Student: The target is an NAD(P)-dependent oxidoreductase from Actinomycetes, possibly just one domain of it.

Target sequence: MRGADMSEHVSAPGGVVRRVGFIGLGSQGGPMARRIAESGFPTTLWARRPAAVEPFADTPAAVAASPAELGAACDLVCVCVVDDAGVEEVVGGVLPEMAEGGIIAVHSTVHPDTCRRLAERAAARGVDLVDAPVSGGERPRCAGACW

Starting antibody Fv, numbered sequentially along each chain: VH: EVQLQESGPSLVKPSQTLSLTCSVTGDSIEYDAWSWIRKFPGNKLEYMGYIYYEEYTYYHPSLKSRISITRDTSKNQYYLQLNSVTTEDTATYYCARSIMDYWGQGTSVTVSS VL: DIVLTQSPATLSVTPGDSVSLSCRASQSVSFQLHWYQQKSHESPRLLIKYADRLESGIPSRFSGSGSGTDFTLSINSVETEDFGMYFCQQSNKGRYTFGGGTKLEIK

Folding the sequences together gives this model.
Amino acid sequence: MRGADMSEHVSAPGGVVRRVGFIGLGSQGGPMARRIAESGFPTTLWARRPAAVEPFADTPAAVAASPAELGAACDLVCVCVVDDAGVEEVVGGVLPEMAEGGIIAVHSTVHPDTCRRLAERAAARGVDLVDAPVSGGERPRCAGACW
Amino acid sequence: EVQLQESGPSLVKPSQTLSLTCSVTGDSIEYDAWSWIRKFPGNKLEYMGYIYYEEYTYYHPSLKSRISITRDTSKNQYYLQLNSVTTEDTATYYCARSIMDYWGQGTSVTVSS
Amino acid sequence: DIVLTQSPATLSVTPGDSVSLSCRASQSVSFQLHWYQQKSHESPRLLIKYADRLESGIPSRFSGSGSGTDFTLSINSVETEDFGMYFCQQSNKGRYTFGGGTKLEIK
């Protein structure tokens, strides 16, 4: 699967991905989450600190009480948290509740071994986990070239 | 698999505090949200609140002045306290996991003198 | 505060009939709408989560649809074990409320 391009043709309604989750609303994740929440996709947010979702009250986004609830709600889950341990904790909560065919996009910089282990766990559940590190510029990378 | 069990008094006097315990087996309460719900006579359900990771809580606004939800992860239990009860608090009380896929059996509580 | 209005309040049917139960929200809850069944002397049982996702272990005769403010639970060919109360519940923005319920009873 090649995301790239690119393939950043997230369409509004009618695409394979209908419902988008975003976890991690810090300095890097917040702007990405806002763009998605304003894009026309039904969007669900979660952050470790509930106060981090308050600025999104001016968007249509829903808020989940936990990573598990967000995983159960969404077809694509974007993760942008600080470190490998945080990524593992969040993915561990999301993954058991995701439907087969779901996608987890990890936007955090993590060790390749961590990404590999998580991708194997996701695949066992029929979920694709892809590494999509944040790079400079504004362009969204959820469907990046390296799918 | 995951099981929840409510326990506590079945009769509480008006103006007292109702205290209930939810005991959970088959899952750790440490990393998810855990809820209390009640069902009134007449089959009306009310969502009361939850406690979440790092002990953040949400309470229904109508109960916020009288409700407290706490947990003890070493016992894998979480608790409901409802202060200053009246006969209108007579209900069956349930505990449930946050996405409410697992519910306890429910415990009937009557508030009466 | 988001009010969920369920209709009809009571639905009387014969086993084998197909039925639809309605839940209407006072403001949009997006897809954050869930359906539960509660039989006499039992705890509620999750049937449908997030408008249209069937919970594991629930018979495929149950299905859900809708978004925003209007939601439907459908039961294709009602079986005798399906009689009881049905509740919708919304979880939008962490504010959880239940509908008033629909009683499904034998005609």
């Amino acid at each position: 699967m090649r995301g790239a391009d690119m393939s950043e043709h997230v369409s509004a309604p009618g695409g394979v991905v209908r419902r988008v989750g975003f976890i991690g609303l810090g300095s890097q994740g917040g702007p990405m989450a806002r763009r998605i929440a304003e894009s026309g996709f039904p969007t669900t947010l979660w952050a470790r600190r509930p106060a981090a979702v308050e600025p999104f009250a001016d968007t249509p986004a829903a808020v989940a009480a936990s990573p598990a609830e967000l995983g159960a709600a969404c077809d694509l889950v974007c993760v942008c948290v600080v470190d490998d341990a945080g990524v593992e904790e969040v993915v561990g909560g999301v993954l058991p509740e995701m439907a087969e065919g779901g996608i987890i996009a990890v936007h955090s910089t993590v060790h390749p071994d961590t990404c590999r282990r998580l991708a194997e766990r996701a695949a066992a559940r029929g979920v694709d986990l892809v590494d999509a590190p944040v790079s400079g510029g504004e362009r969204p990378r959820c469907a990046g070239a390296c799918w | 698999e995951v099981q929840l069990q409510e326990s506590g008094p079945s009769l509480v006097k008006p103006s007292q505090t109702l205290s209930l315990t939810c005991s959970v087996t088959g899952d750790s309460i440490e990393y998810d949200a855990w809820s209390w719900i009640r069902k009134f006579p007449g089959n009306k359900l009310e969502y009361m609140g939850y406690i979440y990771y790092e002990e953040y809580t949400y309470y229904h606004p109508s109960l916020k002045s009288r409700i407290s939800i706490t947990r003890d992860t070493s016992k894998n239990q979480y608790y409901l306290q409802l202060n200053s009860v009246t006969t209108e608090d007579t209900a069956t009380y349930y505990c449930a996991r946050s996405i409410m896929d697992y519910w306890g059996q429910g415990t009937s509580v009557t508030v009466s003198s | 505060d988001i009010v969920l209005t369920q209709s009809p309040a009571t639905l009387s049917v014969t086993p084998g009939d197909s039925v639809s139960l309605s839940c209407r929200a006072s403001q949009s809850v997006s897809f954050q709408l869930h359906w539960y069944q509660q039989k006499s002397h039992e705890s509620p049982r999750l049937l449908i989560k997030y408008a249209d996702r069937l919970e594991s272990g629930i018979p495929s005769r149950f299905s859900g649809s809708g978004s925003g403010t209007d939601f439907t639970l459908s039961i294709n060919s009602v079986e005798t074990e399906d009689f009881g109360m049905y509740f919708c519940q919304q979880s939008n923005k962490g504010r959880y409320t239940f509908g008033g319920g629909t009683k499904l009873e034998i005609k």

Tutor: Every structure and outcome here comes from computational prediction, with nothing measured in an assay.

Student: How does H:E54->D, in the antibody's CDR-H2, look for binding?

Tutor: Unremarkable, with predicted binding about the same. H:E54 rests against target R48, which the shorter aspartate only grazes, so that contact seems to matter little. The starting design remains the incumbent.

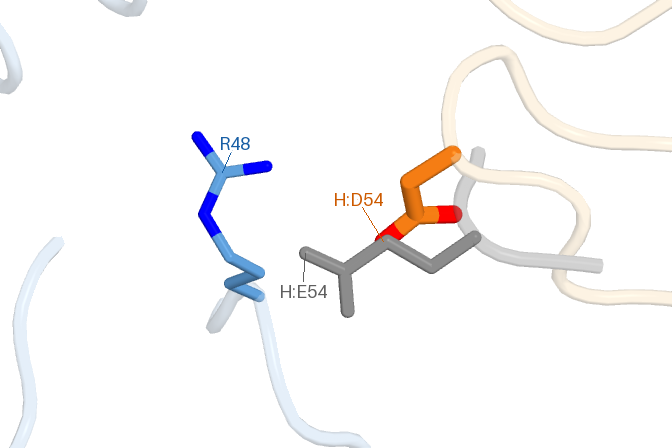
H:E54->D near target R48, with the old side chain gray, the new one orange and the target blue. These views use one predicted model apiece and draw its polar contacts as dashes; the text counts only contacts that most of the models share.

Student: Does L:Q32->M in CDR-L1 strengthen binding?

Tutor: Yes, it strengthens predicted binding and enters the incumbent. The glutamine hydrogen-bonds to target T44 and lies against A62. Methionine gives up the bond but keeps the A62 contact, suggesting that a flexible, nonpolar side chain suits this spot better.

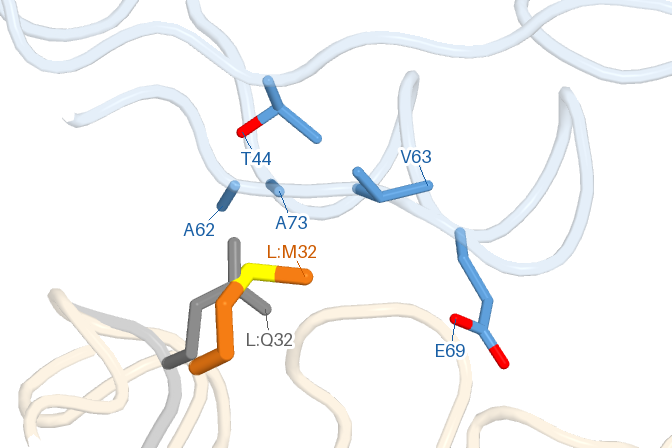
L:Q32->M with target T44, A62, V63, E69 and A73.

Student: Does L:S91->D in CDR-L3 leave binding unchanged?

Tutor: No, computed binding goes down, so the serine stays. It only brushes target V63 and E69, whereas aspartate puts a negative charge beside E69. Repulsion is the likely cost.

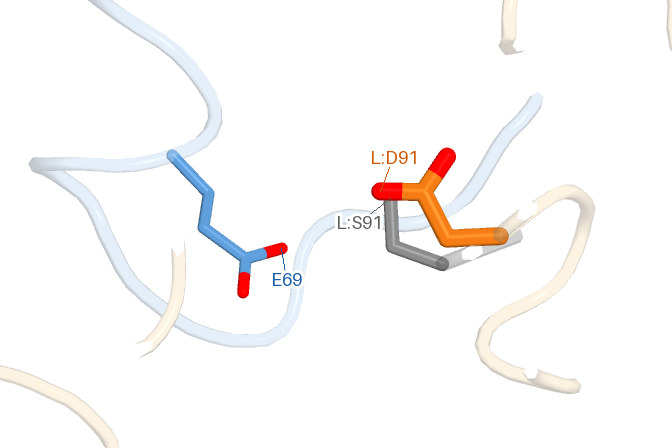
L:S91->D beside target E69.

Student: L:F31->E in CDR-L1: keep or toss, binding-wise?

Tutor: Toss; predicted binding worsens sharply. The phenylalanine sits against target R19, P42 and A73. Glutamate scarcely reaches R19 and P42 and forms no salt bridge with the arginine. A new hydrogen bond from L:R53 to the target's A73 backbone evidently cannot replace the ring's packing.

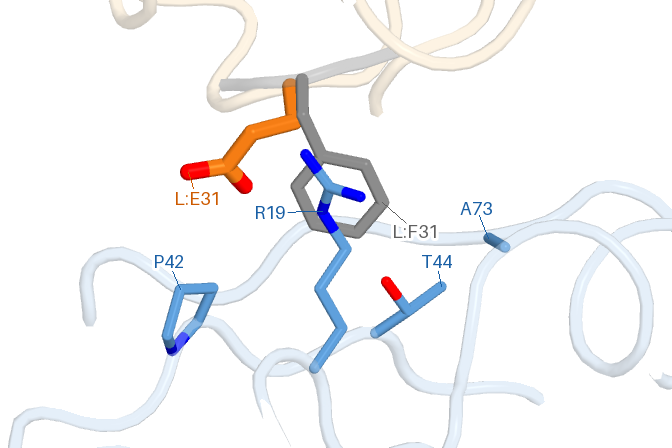
L:F31->E among target R19, P42, T44 and A73.

Student: Is the L:F31->A variant worth pursuing?

Tutor: No, it is predicted to bind worse, though less drastically. Alanine still touches target R19 but loses P42 and A73. Losing the ring appears costly in itself, and adding an acid costlier still. L:F31 stays.

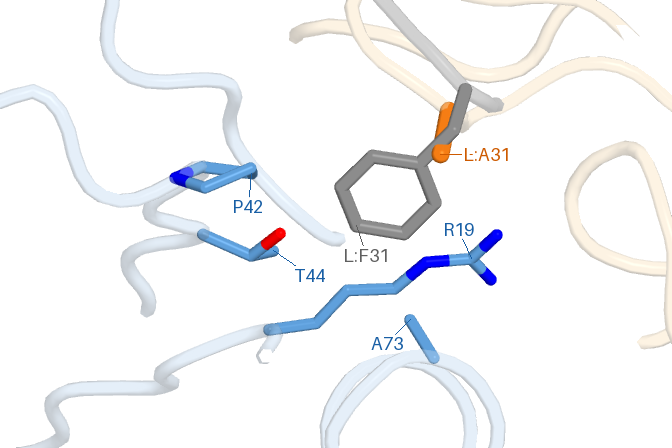
L:F31->A among target R19, P42, T44 and A73.

Student: What happens to affinity when H:A33->V is introduced into CDR-H1?

Tutor: Predicted affinity rises, and the mutation joins the incumbent. Alanine grazes target A65 and S66; valine also brushes E69. Elsewhere, L:M32 gains contact with target A64, while H:R97 loses its salt bridge to target E97. Valine may fill space better, but such faint contacts do not fully explain the gain.

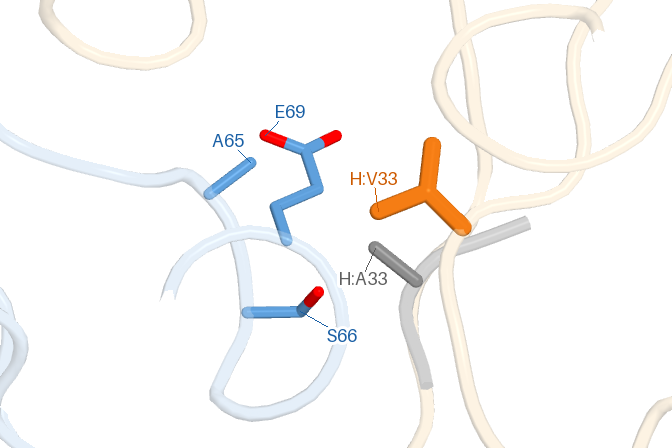
H:A33->V near target A65, S66 and E69.

Student: How does L:N92->L in CDR-L3 look?

Tutor: Very poor; modelled binding deteriorates steeply, so we drop it. Both side chains touch target A62, but only asparagine can hydrogen-bond to the V63 backbone, probably anchoring that loop. L:M32 also loses target A64 and L:D52 its salt bridge to R18, despite H:Y52 gaining hydrogen bonds to W46 and the A65 backbone.

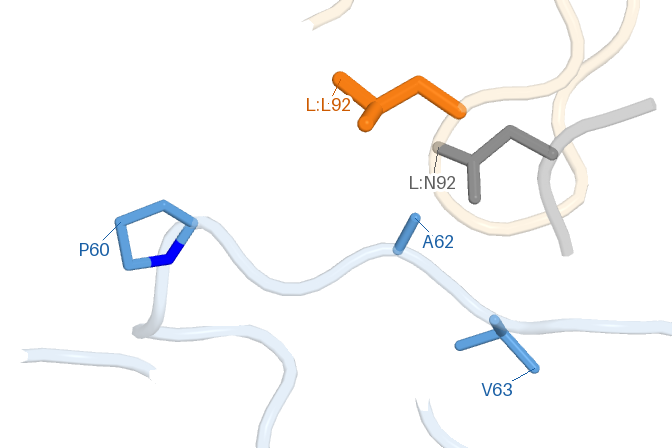
L:N92->L with target P60, A62 and V63.

Student: Does H:V33->Y strengthen binding?

Tutor: No, predicted binding gets weaker, and valine stays. Tyrosine presses on target S66, replacing valine's light touches. L:M32 and L:S91 gain contacts with target E69, but H:I99 loses its own, and L:M32 leaves A64. The ring may be too bulky, displacing its neighbours.

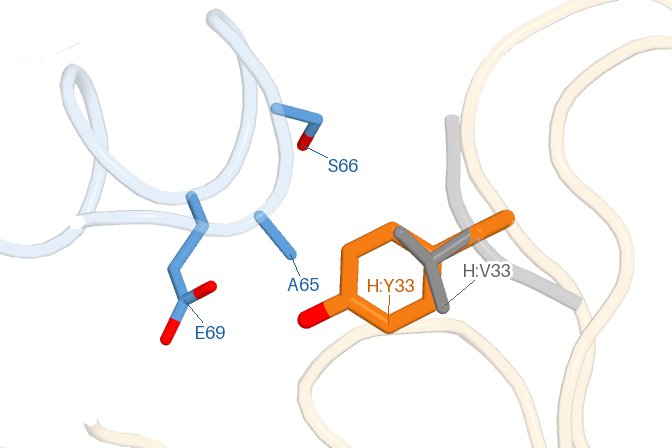
H:V33->Y near target A65, S66 and E69.

Student: Does L:Y50->M in CDR-L2 leave binding unchanged?

Tutor: No, computed binding goes up, giving a new incumbent. Methionine preserves the backbone-mediated hydrogen bond with target R19 and the packing against A72 and A73, and trades tyrosine's bond to the E69 backbone for packing on that residue. L:M32 now touches E69 too, L:S91 hydrogen-bonds to it, and H:R97 regains its salt bridge. The pliable side chain plausibly lets the antibody settle closer against this target helix.

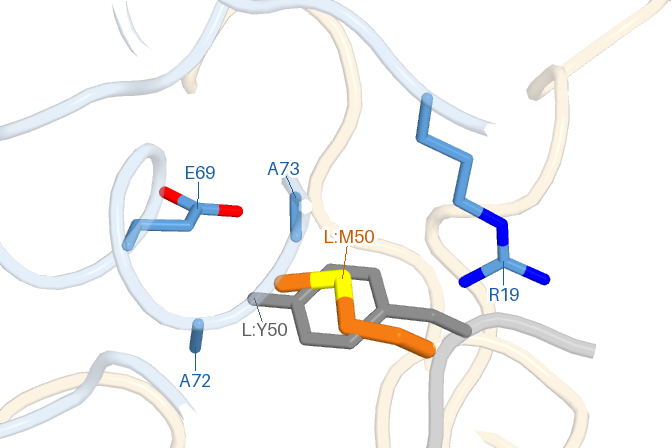
L:Y50->M with target R19, E69, A72 and A73.

Student: H:D32->V in CDR-H1: keep or toss?

Tutor: Either. Predicted binding is essentially unaffected, so the incumbent stands. Aspartate hydrogen-bonds to target S66, while valine merely skims A68. That bond looks dispensable.

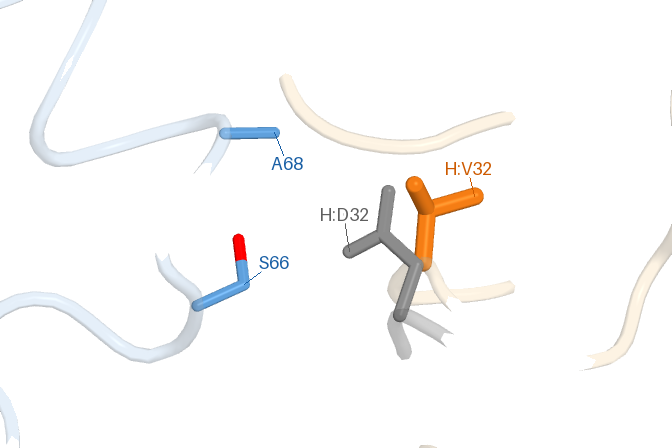
H:D32->V near target S66 and A68.

Student: Is L:D52->Q in CDR-L2 worth pursuing?

Tutor: Not for binding; the prediction hardly moves, and we retain aspartate. It forms salt bridges with target R18 and R19, whereas glutamine just grazes R19. Perhaps water competes for these charges, leaving the pairs little net value.

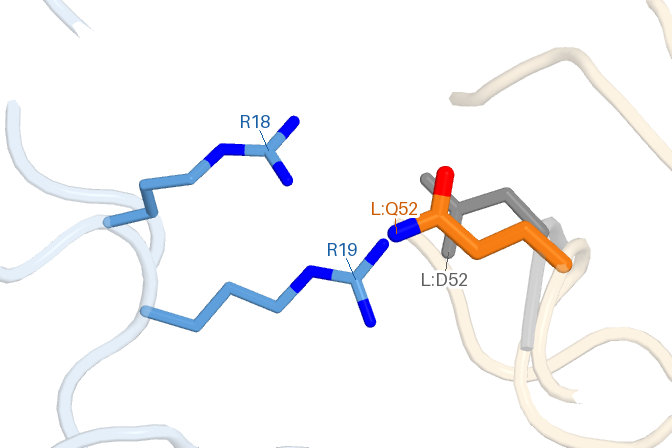
L:D52->Q beside target R18 and R19.

Student: What happens to affinity with H:R97->E in CDR-H3?

Tutor: Predicted affinity holds steady, so the incumbent does too. The arginine's salt bridge to target E97 disappears, and the glutamate finds no stable partner, while framework residue L:K49 gains contact with target A72. Tolerating a charge reversal suggests the bridge contributes little.

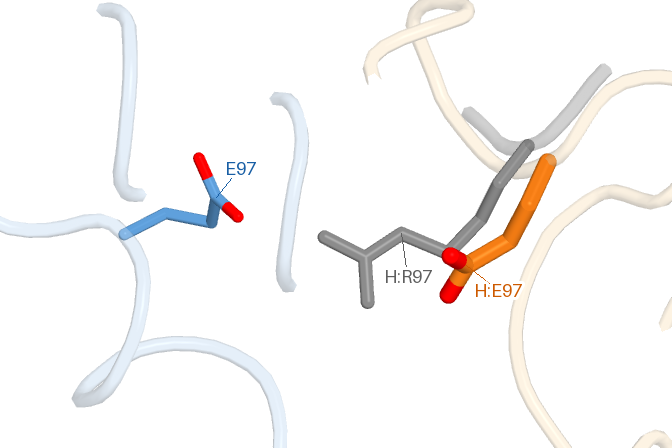
H:R97->E near target E97.

Student: How does H:Y53->K in CDR-H2 look?

Tutor: Neutral, with modelled binding much as before, so it is not adopted. Tyrosine lightly touches target R48 and E89; lysine makes a salt bridge with E89, and L:R53 gains contact with target A99. However, H:D32, H:V33 and H:R97 lose their holds on target S66, A65 and E97, respectively. Gains and losses may cancel.

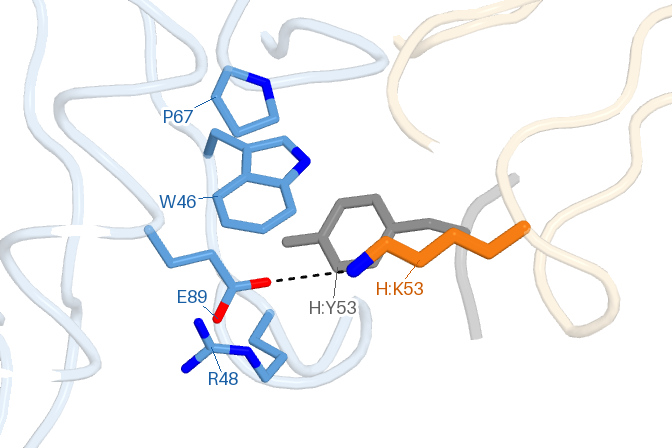
H:Y53->K with target W46, R48, P67 and E89.

Student: Does the reversion H:V33->A strengthen binding?

Tutor: No, computed binding weakens, and valine is retained. In this incumbent it nestles against target A65, while alanine makes no lasting contact. H:Y50 picks up target A65 and H:Y52 picks up P67, apparently without compensating. With alanine and tyrosine both behind valine, an intermediate size seems to fit best.

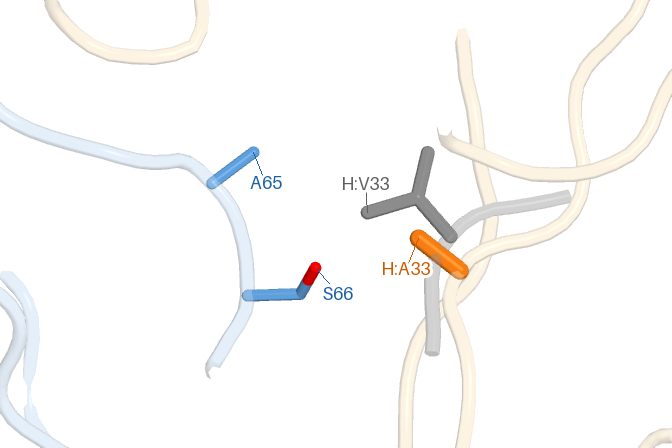
H:V33->A near target A65 and S66.

Student: Does H:D32->Y leave binding unchanged?

Tutor: Yes, about unchanged in the prediction, so aspartate remains. Tyrosine exchanges the bond to target S66 for packing against A68 and a hydrogen bond to E97. Since valine is also tolerated, this position seems permissive.

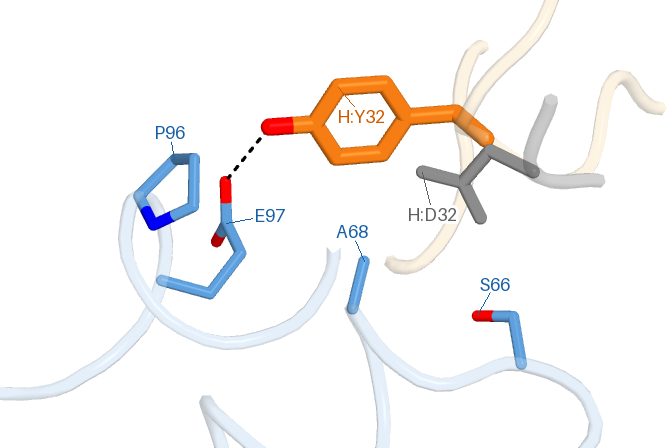
H:D32->Y with target S66, A68, P96 and E97.

Student: H:Y53->N: keep or toss?

Tutor: Either, as predicted binding is unaffected; we stay with the incumbent. Asparagine loses tyrosine's faint contacts with target R48 and E89, while H:Y50 gains one with A65. Together with lysine, this suggests the position carries little weight.

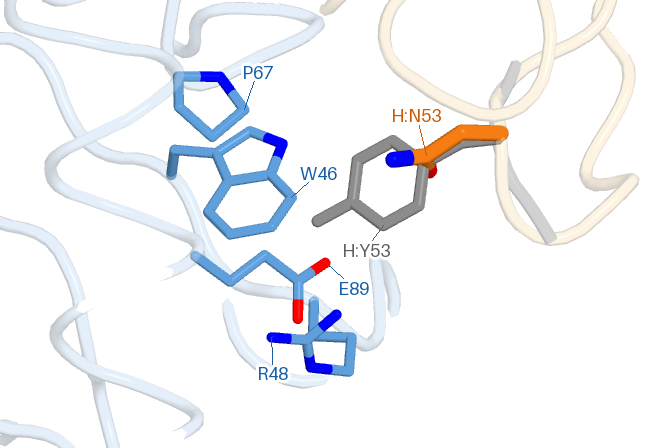
H:Y53->N with target W46, R48, P67 and E89.

Student: Is L:S91->V worth pursuing?

Tutor: Not for binding, which is predicted to stay level, so serine is kept. Valine replaces the hydrogen bond to target E69 with packing, and L:M32 loses its contact there. That supports charge as the trouble with aspartate, since a neutral side chain of similar size is accepted.

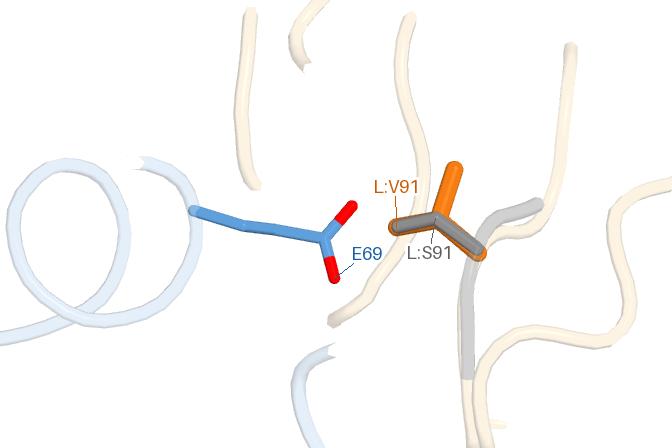
L:S91->V beside target E69.

Student: Which design comes out best overall?

Tutor: The incumbent carrying L:Q32->M, H:A33->V and L:Y50->M. It is predicted to bind far better than the start, with a confidently modelled interface.

Its sequence is: VH: EVQLQESGPSLVKPSQTLSLTCSVTGDSIEYDVWSWIRKFPGNKLEYMGYIYYEEYTYYHPSLKSRISITRDTSKNQYYLQLNSVTTEDTATYYCARSIMDYWGQGTSVTVSS VL: DIVLTQSPATLSVTPGDSVSLSCRASQSVSFMLHWYQQKSHESPRLLIKMADRLESGIPSRFSGSGSGTDFTLSINSVETEDFGMYFCQQSNKGRYTFGGGTKLEIK

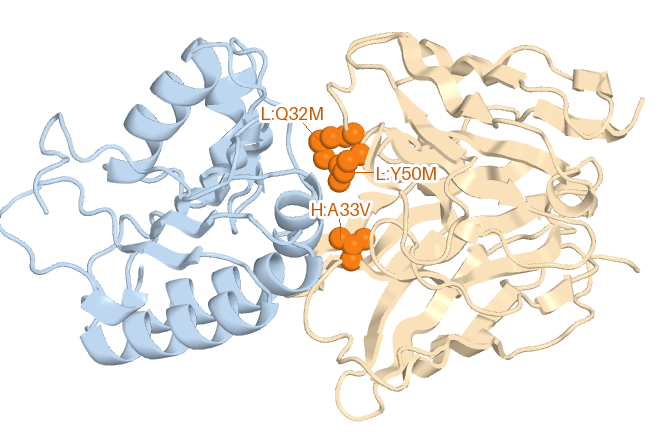
The final complex, with the target pale blue, the antibody pale orange and the side chains that differ from the start as orange spheres.

Student: So what does this target want from a binder?

Tutor: The predictions favor well-fitted nonpolar packing, much of it from the light chain. They favor the aromatic L:F31 over target R19, P42 and A73, methionine at L:32 against T44, A62, A64 and E69, and methionine at L:50 along the helix bearing E69, A72 and A73. On the target loop from A62 to S66, they favor the modest bulk of H:V33 beside A65, and one polar anchor in particular: L:N92, bonded to the V63 backbone.

H:32, H:53, H:54, H:97 and L:52 tolerate the substitutions tried, and making or breaking salt bridges there has little predicted effect. L:91 accepts serine or valine. The predictions argue against an acid at L:91 next to target E69, a small or acidic residue at L:31, leucine in place of L:N92, and either shrinking H:V33 or enlarging it to a ring.